Target, a TF-B3 domain-containing protein from Prunus: MAHLEFEKYLTETDIEGRLAVPSEWLKILPPFKNGSFEVQFEVTDGVGFYWQLCCSIRKKGYRKPVLQSEGWLKFVNAKGLQAGDKVVIDTEADDFRGTKIRIRAQKDLNGNGHWVDV

Starting minibinder: MSKIERILVKLIRIYKEKGYEAFANEIFKELGKLTTRERVEYYARLKVLLKELKRLERERQRAKAASQ

Here is the predicted structure of the unmutated complex.
């Protein structure tokens, strides 16, 4: 029922900081703990590995949720992602650990629009 | 055996002996030793390997439960 998909071509800012995600993703994340503006969750990637991410909302100001740098940049660095690469985050159940969110890091290795999960 | 095949054999041993976390850590260490073309093959083969390892682990869990 909650089939969500978010696709983004990564910018230099994305690969150096945090990744903003659409606010409807808050509906499928675990609930925030009391007094917290962040929640940790596990995802599966396009190859089948697991990653720990943290989603947070600023206490004041612009309230779009973001994937915090610690988990996000570990993913970026492990995958060797650069500006112009793509990430696709969707809802996909994982039978092995029961994760409900998948994050696919994709590269266009030949420059011809054939995106490969990394 | 090819370079990638030797790495995969090592990774399977690590998975069996030390479990998923050690296996995953070793996978990412090996990336630094590979060219871009080698990484394409590596990821493709890892996807198949992980799917098979997860399937086998679920079968072991079912067999263990059935024996109790």
């Amino acid at each position: 029922m909650a089939h969500l998909e978010f696709e983004k071509y990564l910018t230099e800012t994305d690969i150096e900081g945090r990744l903003a995600v659409p606010s409807e993703w808050l509906k499928i994340l675990p609930p925030f703990k009391n007094g917290s503006f962040e929640v940790q969750f596990e995802v599966t990637d396009g190859v089948g590995f697991y990653w720990q991410l943290c989603c947070s909302i600023r206490k004041k100001g612009y309230r779009k949720p973001v994937l915090q740098s610690e988990g996000w940049l570990k993913f970026v660095n492990a995958k060797g992602l650069q500006a112009g690469d793509k990430v696709v985050i969707d809802t996909e159940a994982d039978d092995f650990r029961g994760t409900k969110i998948r994050i696919r890091a994709q590269k266009d290795l030949n420059g011809n629009g054939h995106w490969v999960d990394v | 055996m090819s370079k990638i095949e030797r790495i995969l054999v090592k990774l399977i041993r690590i998975y069996k002996e030390k479990g998923y976390e050690a296996f995953a850590n070793e996978i990412f260490k090996e990336l630094g030793k590979l060219t871009t073309r080698e990484r394409v093959e590596y990821y493709a083969r890892l996807k198949v390997l992980l799917k098979e390892l997860k399937r086998l682990e679920r079968e072991r869990q079912r067999a263990k439960a059935a024996s109790q």

All structures and binding outcomes here were predicted, and none was measured experimentally.

## Step 1: Val40Met and Leu50Asn

With Val40Met and Leu50Asn, the binder's predicted affinity fell sharply. In the starting design, these helix 3 residues made nonpolar contacts: Val40 with target Leu109, and Leu50 with target Val47, Gly48 and Phe49. The variant could not be placed reliably. A polar asparagine probably suited that surface poorly, though the longer methionine may also have interfered. The starting design remained the parent sequence.

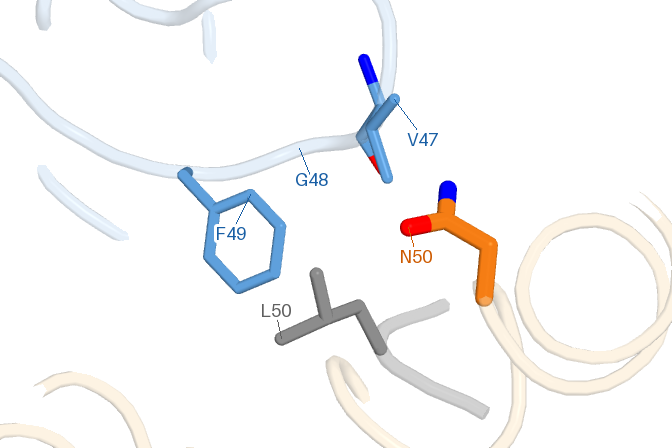
Leu50Asn overlaid on the earlier pose, with the old side chain gray, the new one orange, and target Val47, Gly48 and Phe49 blue. Each close-up shows one of several predicted models, with close polar atoms joined by dashes; the description keeps to bonds found in a majority of the models.

## Step 2: Lys16Leu and Leu31Ala

When Lys16Leu and Leu31Ala were made, predicted recognition of the target improved. Position 16, in helix 1, had no stable target contact before or after, and position 31, in helix 2, lost only a glancing touch on target Ala78. Binder Tyr43, however, gained packing against target Val47 and Phe49 and a hydrogen bond to the Ala78 backbone. The smaller alanine may have let it settle closer, but neither substitution was tested alone. Both were carried forward.

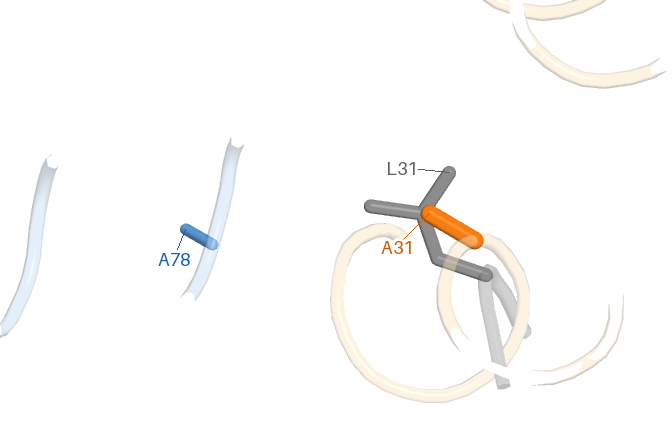
Leu31Ala beside target Ala78.

## Step 3: Tyr20Arg and Lys54Glu

Engineered into the parent sequence, Tyr20Arg and Lys54Glu greatly loosened modelled binding. Tyr20, in helix 2, had rested on target Phe49 and Tyr50 and hydrogen-bonded to the Tyr50 backbone. Lys54, in helix 3, had made hydrogen bonds to target Tyr50 and the Gly48 backbone, plus a salt bridge to Asp94. No dependable complex emerged, plausibly because aromatic packing and a complementary charge disappeared together. Neither was kept.

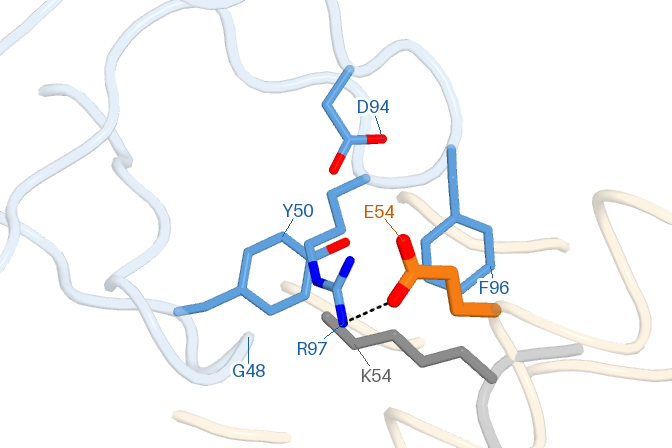
Lys54Glu among target Gly48, Tyr50, Asp94, Phe96 and Arg97.

## Step 4: Lys47Arg and Lys54Gln

The effect of Lys47Arg and Lys54Gln was a large drop in computed affinity. Lys47, in helix 3, had lain against target Val47, but the variant's position was uncertain. Arginine preserved the charge at 47, whereas neutral glutamine at 54 could not form a salt bridge with target Asp94. That made position 54 the likelier cause, without clearing the arginine. The pair was dropped.

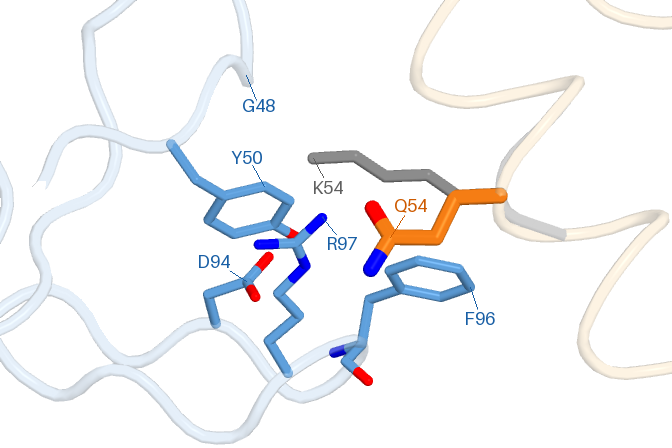
Lys54Gln overlaid on the earlier pose, near target Gly48, Tyr50, Asp94 and Phe96.

## Step 5: Lys54Glu and Ala65Lys

With Lys54Glu and Ala65Lys, predicted affinity fell. Glu54 still touched target Phe96, but lost the lysine's hydrogen bonds and placed a negative charge near target Asp94, a likely source of repulsion. Position 65, late in helix 3, made no lasting contact either way. The loss was milder than in step 3, suggesting that Tyr20Arg had added to the damage there. The parent sequence stood.

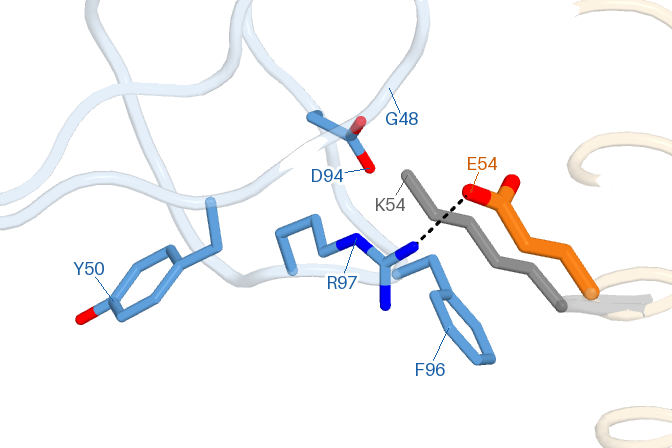
Lys54Glu with target Gly48, Tyr50, Asp94, Phe96 and Arg97.

## Step 6: Phe28Leu and Leu50Val

Once Phe28Leu and Leu50Val were made, modelled recognition deteriorated. Phe28, in helix 2, had spanned target Phe49, Trp51 and Ala78, while leucine reached only Trp51. Val50 retained the contacts with target Gly48 and Phe49, but binder Tyr20 lost its hold on Phe49 and Tyr50. The missing aromatic ring seemed the more likely cause, although the pair was not separated. Both were discarded.

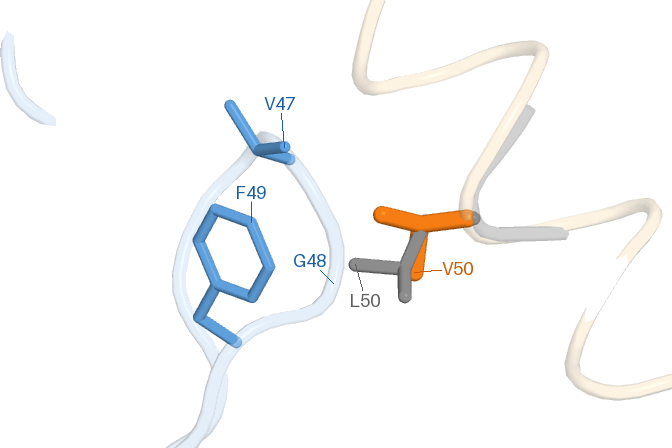
Leu50Val beside target Val47, Gly48 and Phe49.

## Step 7: Ile12Arg

Introduced into the parent sequence, Ile12Arg tightened predicted binding. Neither residue at this helix 1 position contacted the target consistently, but binder Phe23 newly packed against target Phe49. A small adjustment between the helices was possible, though the contacts offered no direct explanation. Arg12 was carried forward.

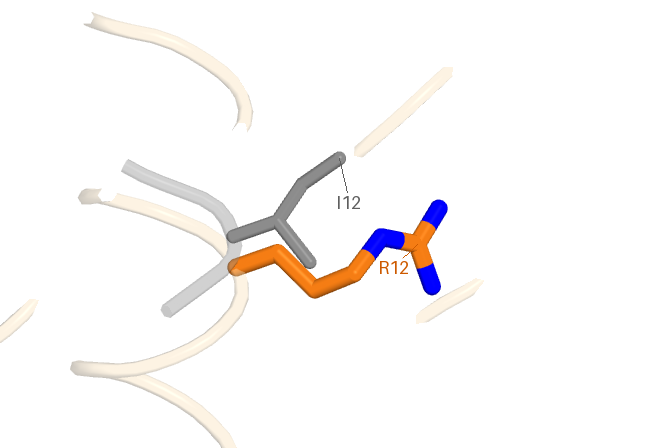
Ile12Arg, with no target residue near enough to be drawn.

## Step 8: Phe23Val and Phe28Asn

Together, Phe23Val and Phe28Asn lowered computed affinity severely. Both helix 2 rings had touched target Phe49, and Phe28 had also covered target Trp51 and Ala78. No credible bound arrangement remained. A short valine and a polar asparagine probably could not replace the broad hydrophobic faces in this aromatic cluster. Both phenylalanines were retained.

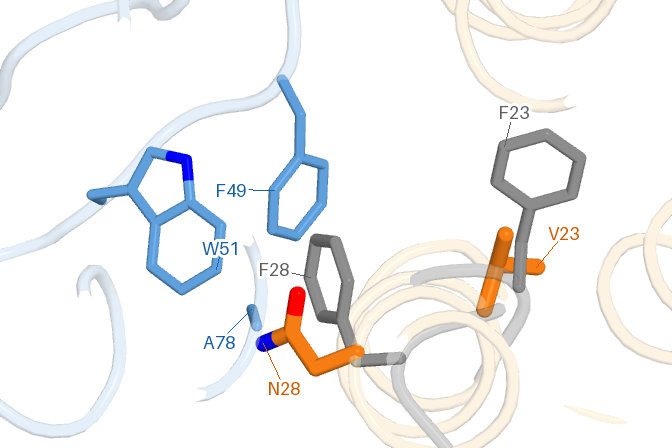
Phe28Asn and Phe23Val near target Phe49, Trp51 and Ala78.

## Step 9: Ala24Tyr

With Ala24Tyr, predicted affinity fell steeply. The tyrosine, in helix 2, kept alanine's contact with target Phe49 and added a hydrogen bond to the target Tyr50 backbone. Meanwhile, binder Tyr20 lost its own bond to that backbone and its packing on both residues. The new ring apparently displaced its neighbour, costing more than it supplied. Ala24 stayed.

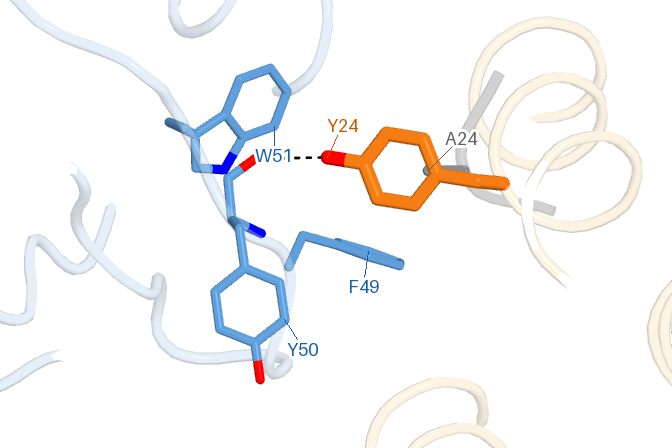
Ala24Tyr beside target Phe49, Tyr50 and Trp51.

## Step 10: Lys47Ile and Arg58Met

When Lys47Ile and Arg58Met were made, expected recognition deteriorated greatly. Lys47 had leaned on target Val47, and Arg58, farther along helix 3, had grazed target Asp95 and Phe96. The variant had no well-defined placement. Removing positive charge may have weakened attraction to the target's aspartates, or the branched isoleucine may have fitted poorly. Neither was adopted.

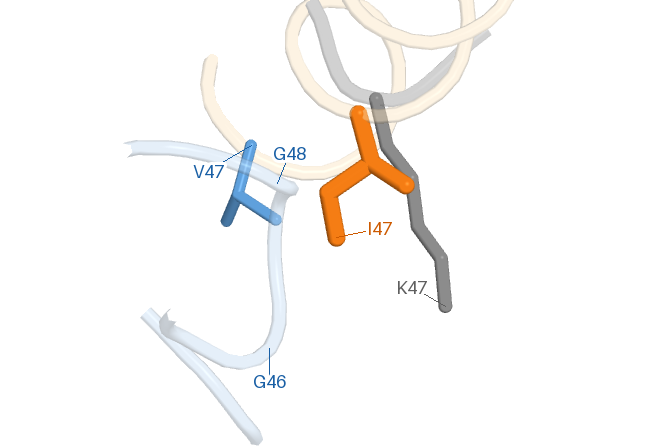
Lys47Ile overlaid on the earlier pose, near target Gly46, Val47 and Gly48.

## Step 11: Tyr15Phe and Arg58Ile

Built into the parent sequence, Tyr15Phe and Arg58Ile tightened modelled binding. Marginal contacts became firmer: Phe15, in helix 1, packed against target Phe96, and Ile58 against target Asp95 and Phe96. Binder Tyr20 also reached Phe96, while binder Ala24 and Tyr43 lost contact with target Phe49. Better burial of Phe96 could have explained the gain, but neither substitution could be credited alone. Both were carried forward.

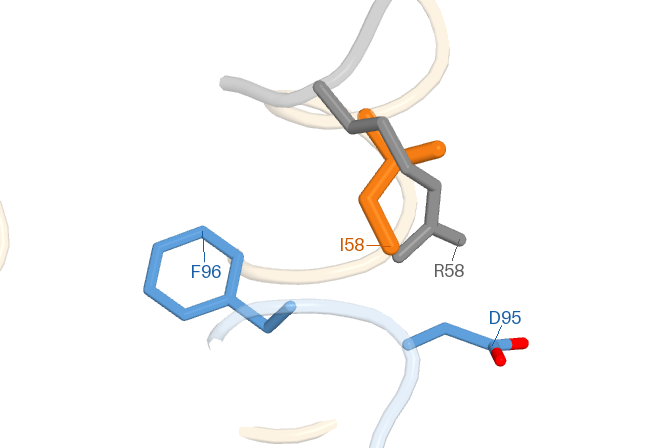
Arg58Ile beside target Asp95 and Phe96.

## Step 12: Tyr20Trp and Val40Phe

The result of Tyr20Trp and Val40Phe was much lower predicted affinity. Tyr20 had been nestled among target Phe49, Tyr50, Phe96 and Arg97, and Val40 against target Leu109 and Val116. Both replacements were bulkier and may have overfilled these sites, but the complex was too uncertain to confirm that. The pair was set aside.

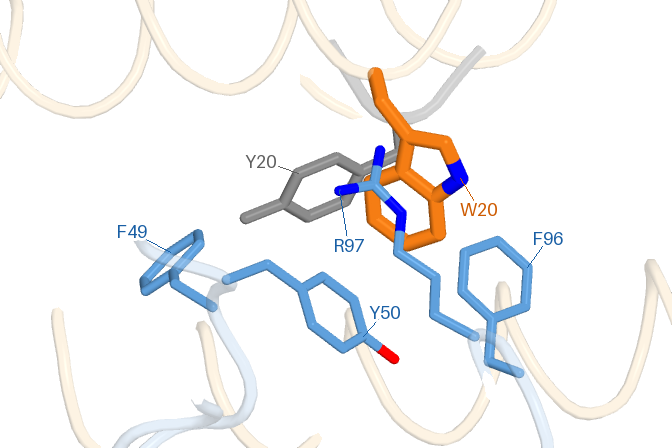
Tyr20Trp overlaid on the earlier pose, among target Phe49, Tyr50, Phe96 and Arg97.

## Step 13: Ala24Gly and Lys54Arg

With Ala24Gly and Lys54Arg, computed affinity fell markedly. Position 24 only brushed target Phe49 in either form. Arg54 kept the bond to the target Gly48 backbone and made an Asp94 salt bridge that Lys54 by then lacked, but lost the hydrogen bond to Tyr50. Binder Phe15, Tyr20 and Thr36 also parted from target Phe96, Arg97 and Lys107, respectively. Arginine's larger head may have shifted the binder, or glycine may have destabilized helix 2. Neither was kept.

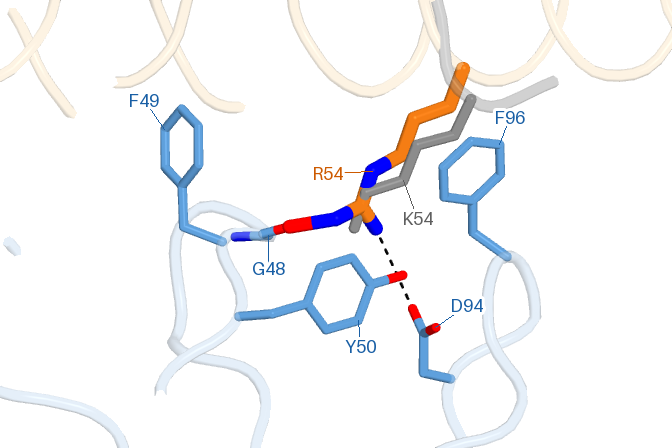
Lys54Arg among target Gly48, Phe49, Tyr50, Asp94 and Phe96.

## Step 14: Ile27Ala

After Ile27Ala was made, predicted recognition continued essentially unaltered. The smaller helix 2 residue still met target Phe49, and binder Ala24 regained contact with that ring. Binder Thr36 lost target Lys107, and binder Arg39 lost its contact with target Lys79 and its bond to the Ala78 backbone. Gains and losses appeared to cancel, and the parent sequence was left unchanged.

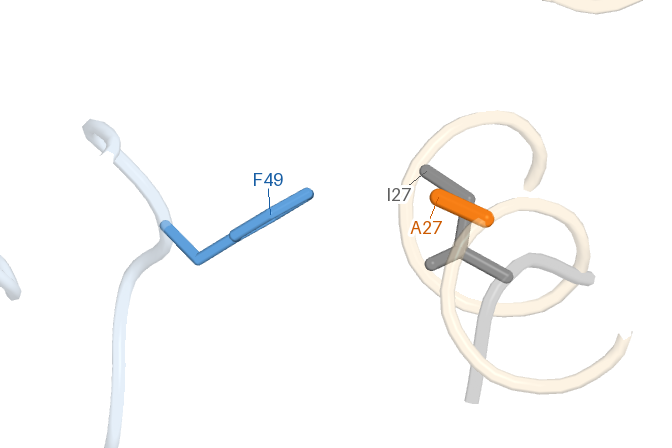
Ile27Ala beside target Phe49.

## Step 15: Tyr20Gln

Placed in the parent sequence, Tyr20Gln drastically loosened predicted binding, leaving no trustworthy bound model. Glutamine could still offer hydrogen bonds, but lacked the ring that had sat among target Phe49, Tyr50, Phe96 and Arg97. This single substitution showed the tyrosine's importance more clearly than the earlier pairs, and suggested that polarity alone was insufficient. Tyr20 stayed.

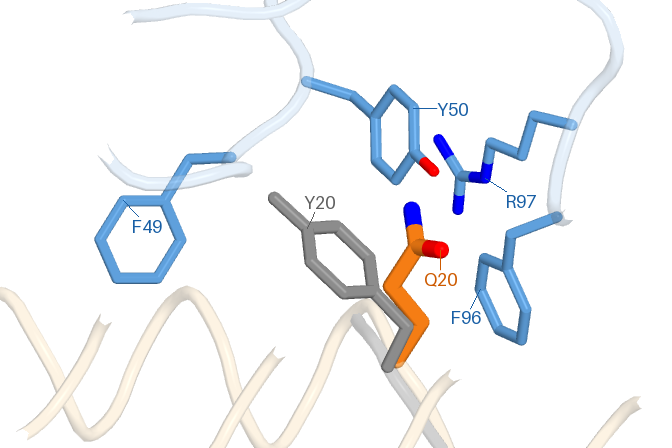
Tyr20Gln overlaid on the earlier pose, among target Phe49, Tyr50, Phe96 and Arg97.

## Step 16: Ile27Ala and Ile58Arg

In combination, Ile27Ala and Ile58Arg raised predicted affinity. Ala27 kept its contact with target Phe49, and the restored Arg58 packed against target Asp95 and Phe96 while adding a salt bridge to Asp95. Binder Ala24 and Tyr43 regained Phe49, and binder Arg37 hydrogen-bonded to target Asn110, although binder Phe15 and Tyr20 left Phe96. Since Ile27Ala alone had been about neutral, the arginine and its salt bridge probably supplied the gain, at least alongside Ala27. Both were kept.

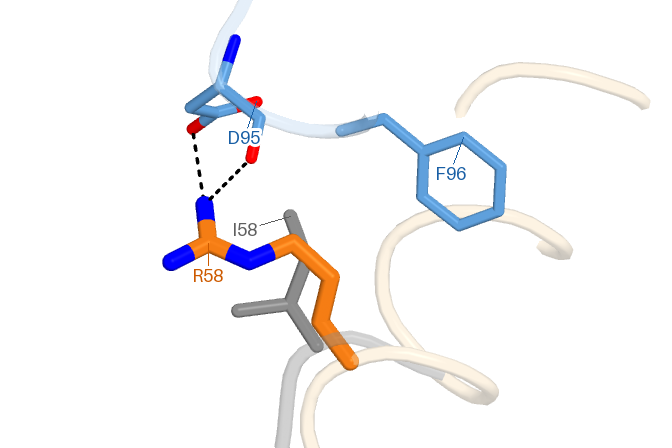
Ile58Arg beside target Asp95 and Phe96.

## What the predictions favored

The step 16 design was the best overall, with far better predicted binding than the start. It carried Ile12Arg, Tyr15Phe, Lys16Leu, Ile27Ala and Leu31Ala.

Final sequence: MSKIERILVKLRRIFLEKGYEAFANEAFKEAGKLTTRERVEYYARLKVLLKELKRLERERQRAKAASQ

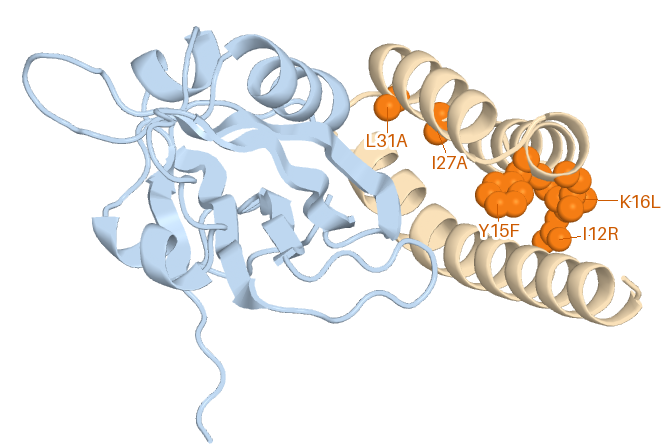
The final complex, with the target pale blue, the binder pale orange, and side chains that differ from the start as orange spheres.

The predictions favored a hydrophobic cradle around target Phe49, built from aromatic binder residues Tyr20, Phe23, Phe28 and Tyr43, aliphatic Leu46 and Leu50, and a small Ala24. Alanine sufficed at 27. Tyr20 and Tyr43 also hydrogen-bonded to the target backbone, while compact Val40 covered target Leu109 and Val116.

Along helix 3, the favored design held Lys47 against target Val47, Lys54 bonded to target Gly48 and Tyr50, and Arg58 paired with target Asp95, though isoleucine was also tolerated at 58. Binder Glu21 supplied the opposite charge for target Arg97. Positions without steady target contact could also help, as Arg12 did.

The predictions argued against replacing Tyr20 or crowding it with a large residue at 24. On the less direct evidence of paired substitutions, they also disfavored removing the rings at 23 and 28, enlarging Val40, making Leu50 shorter or polar, and exchanging Lys47 or Lys54, even for arginine.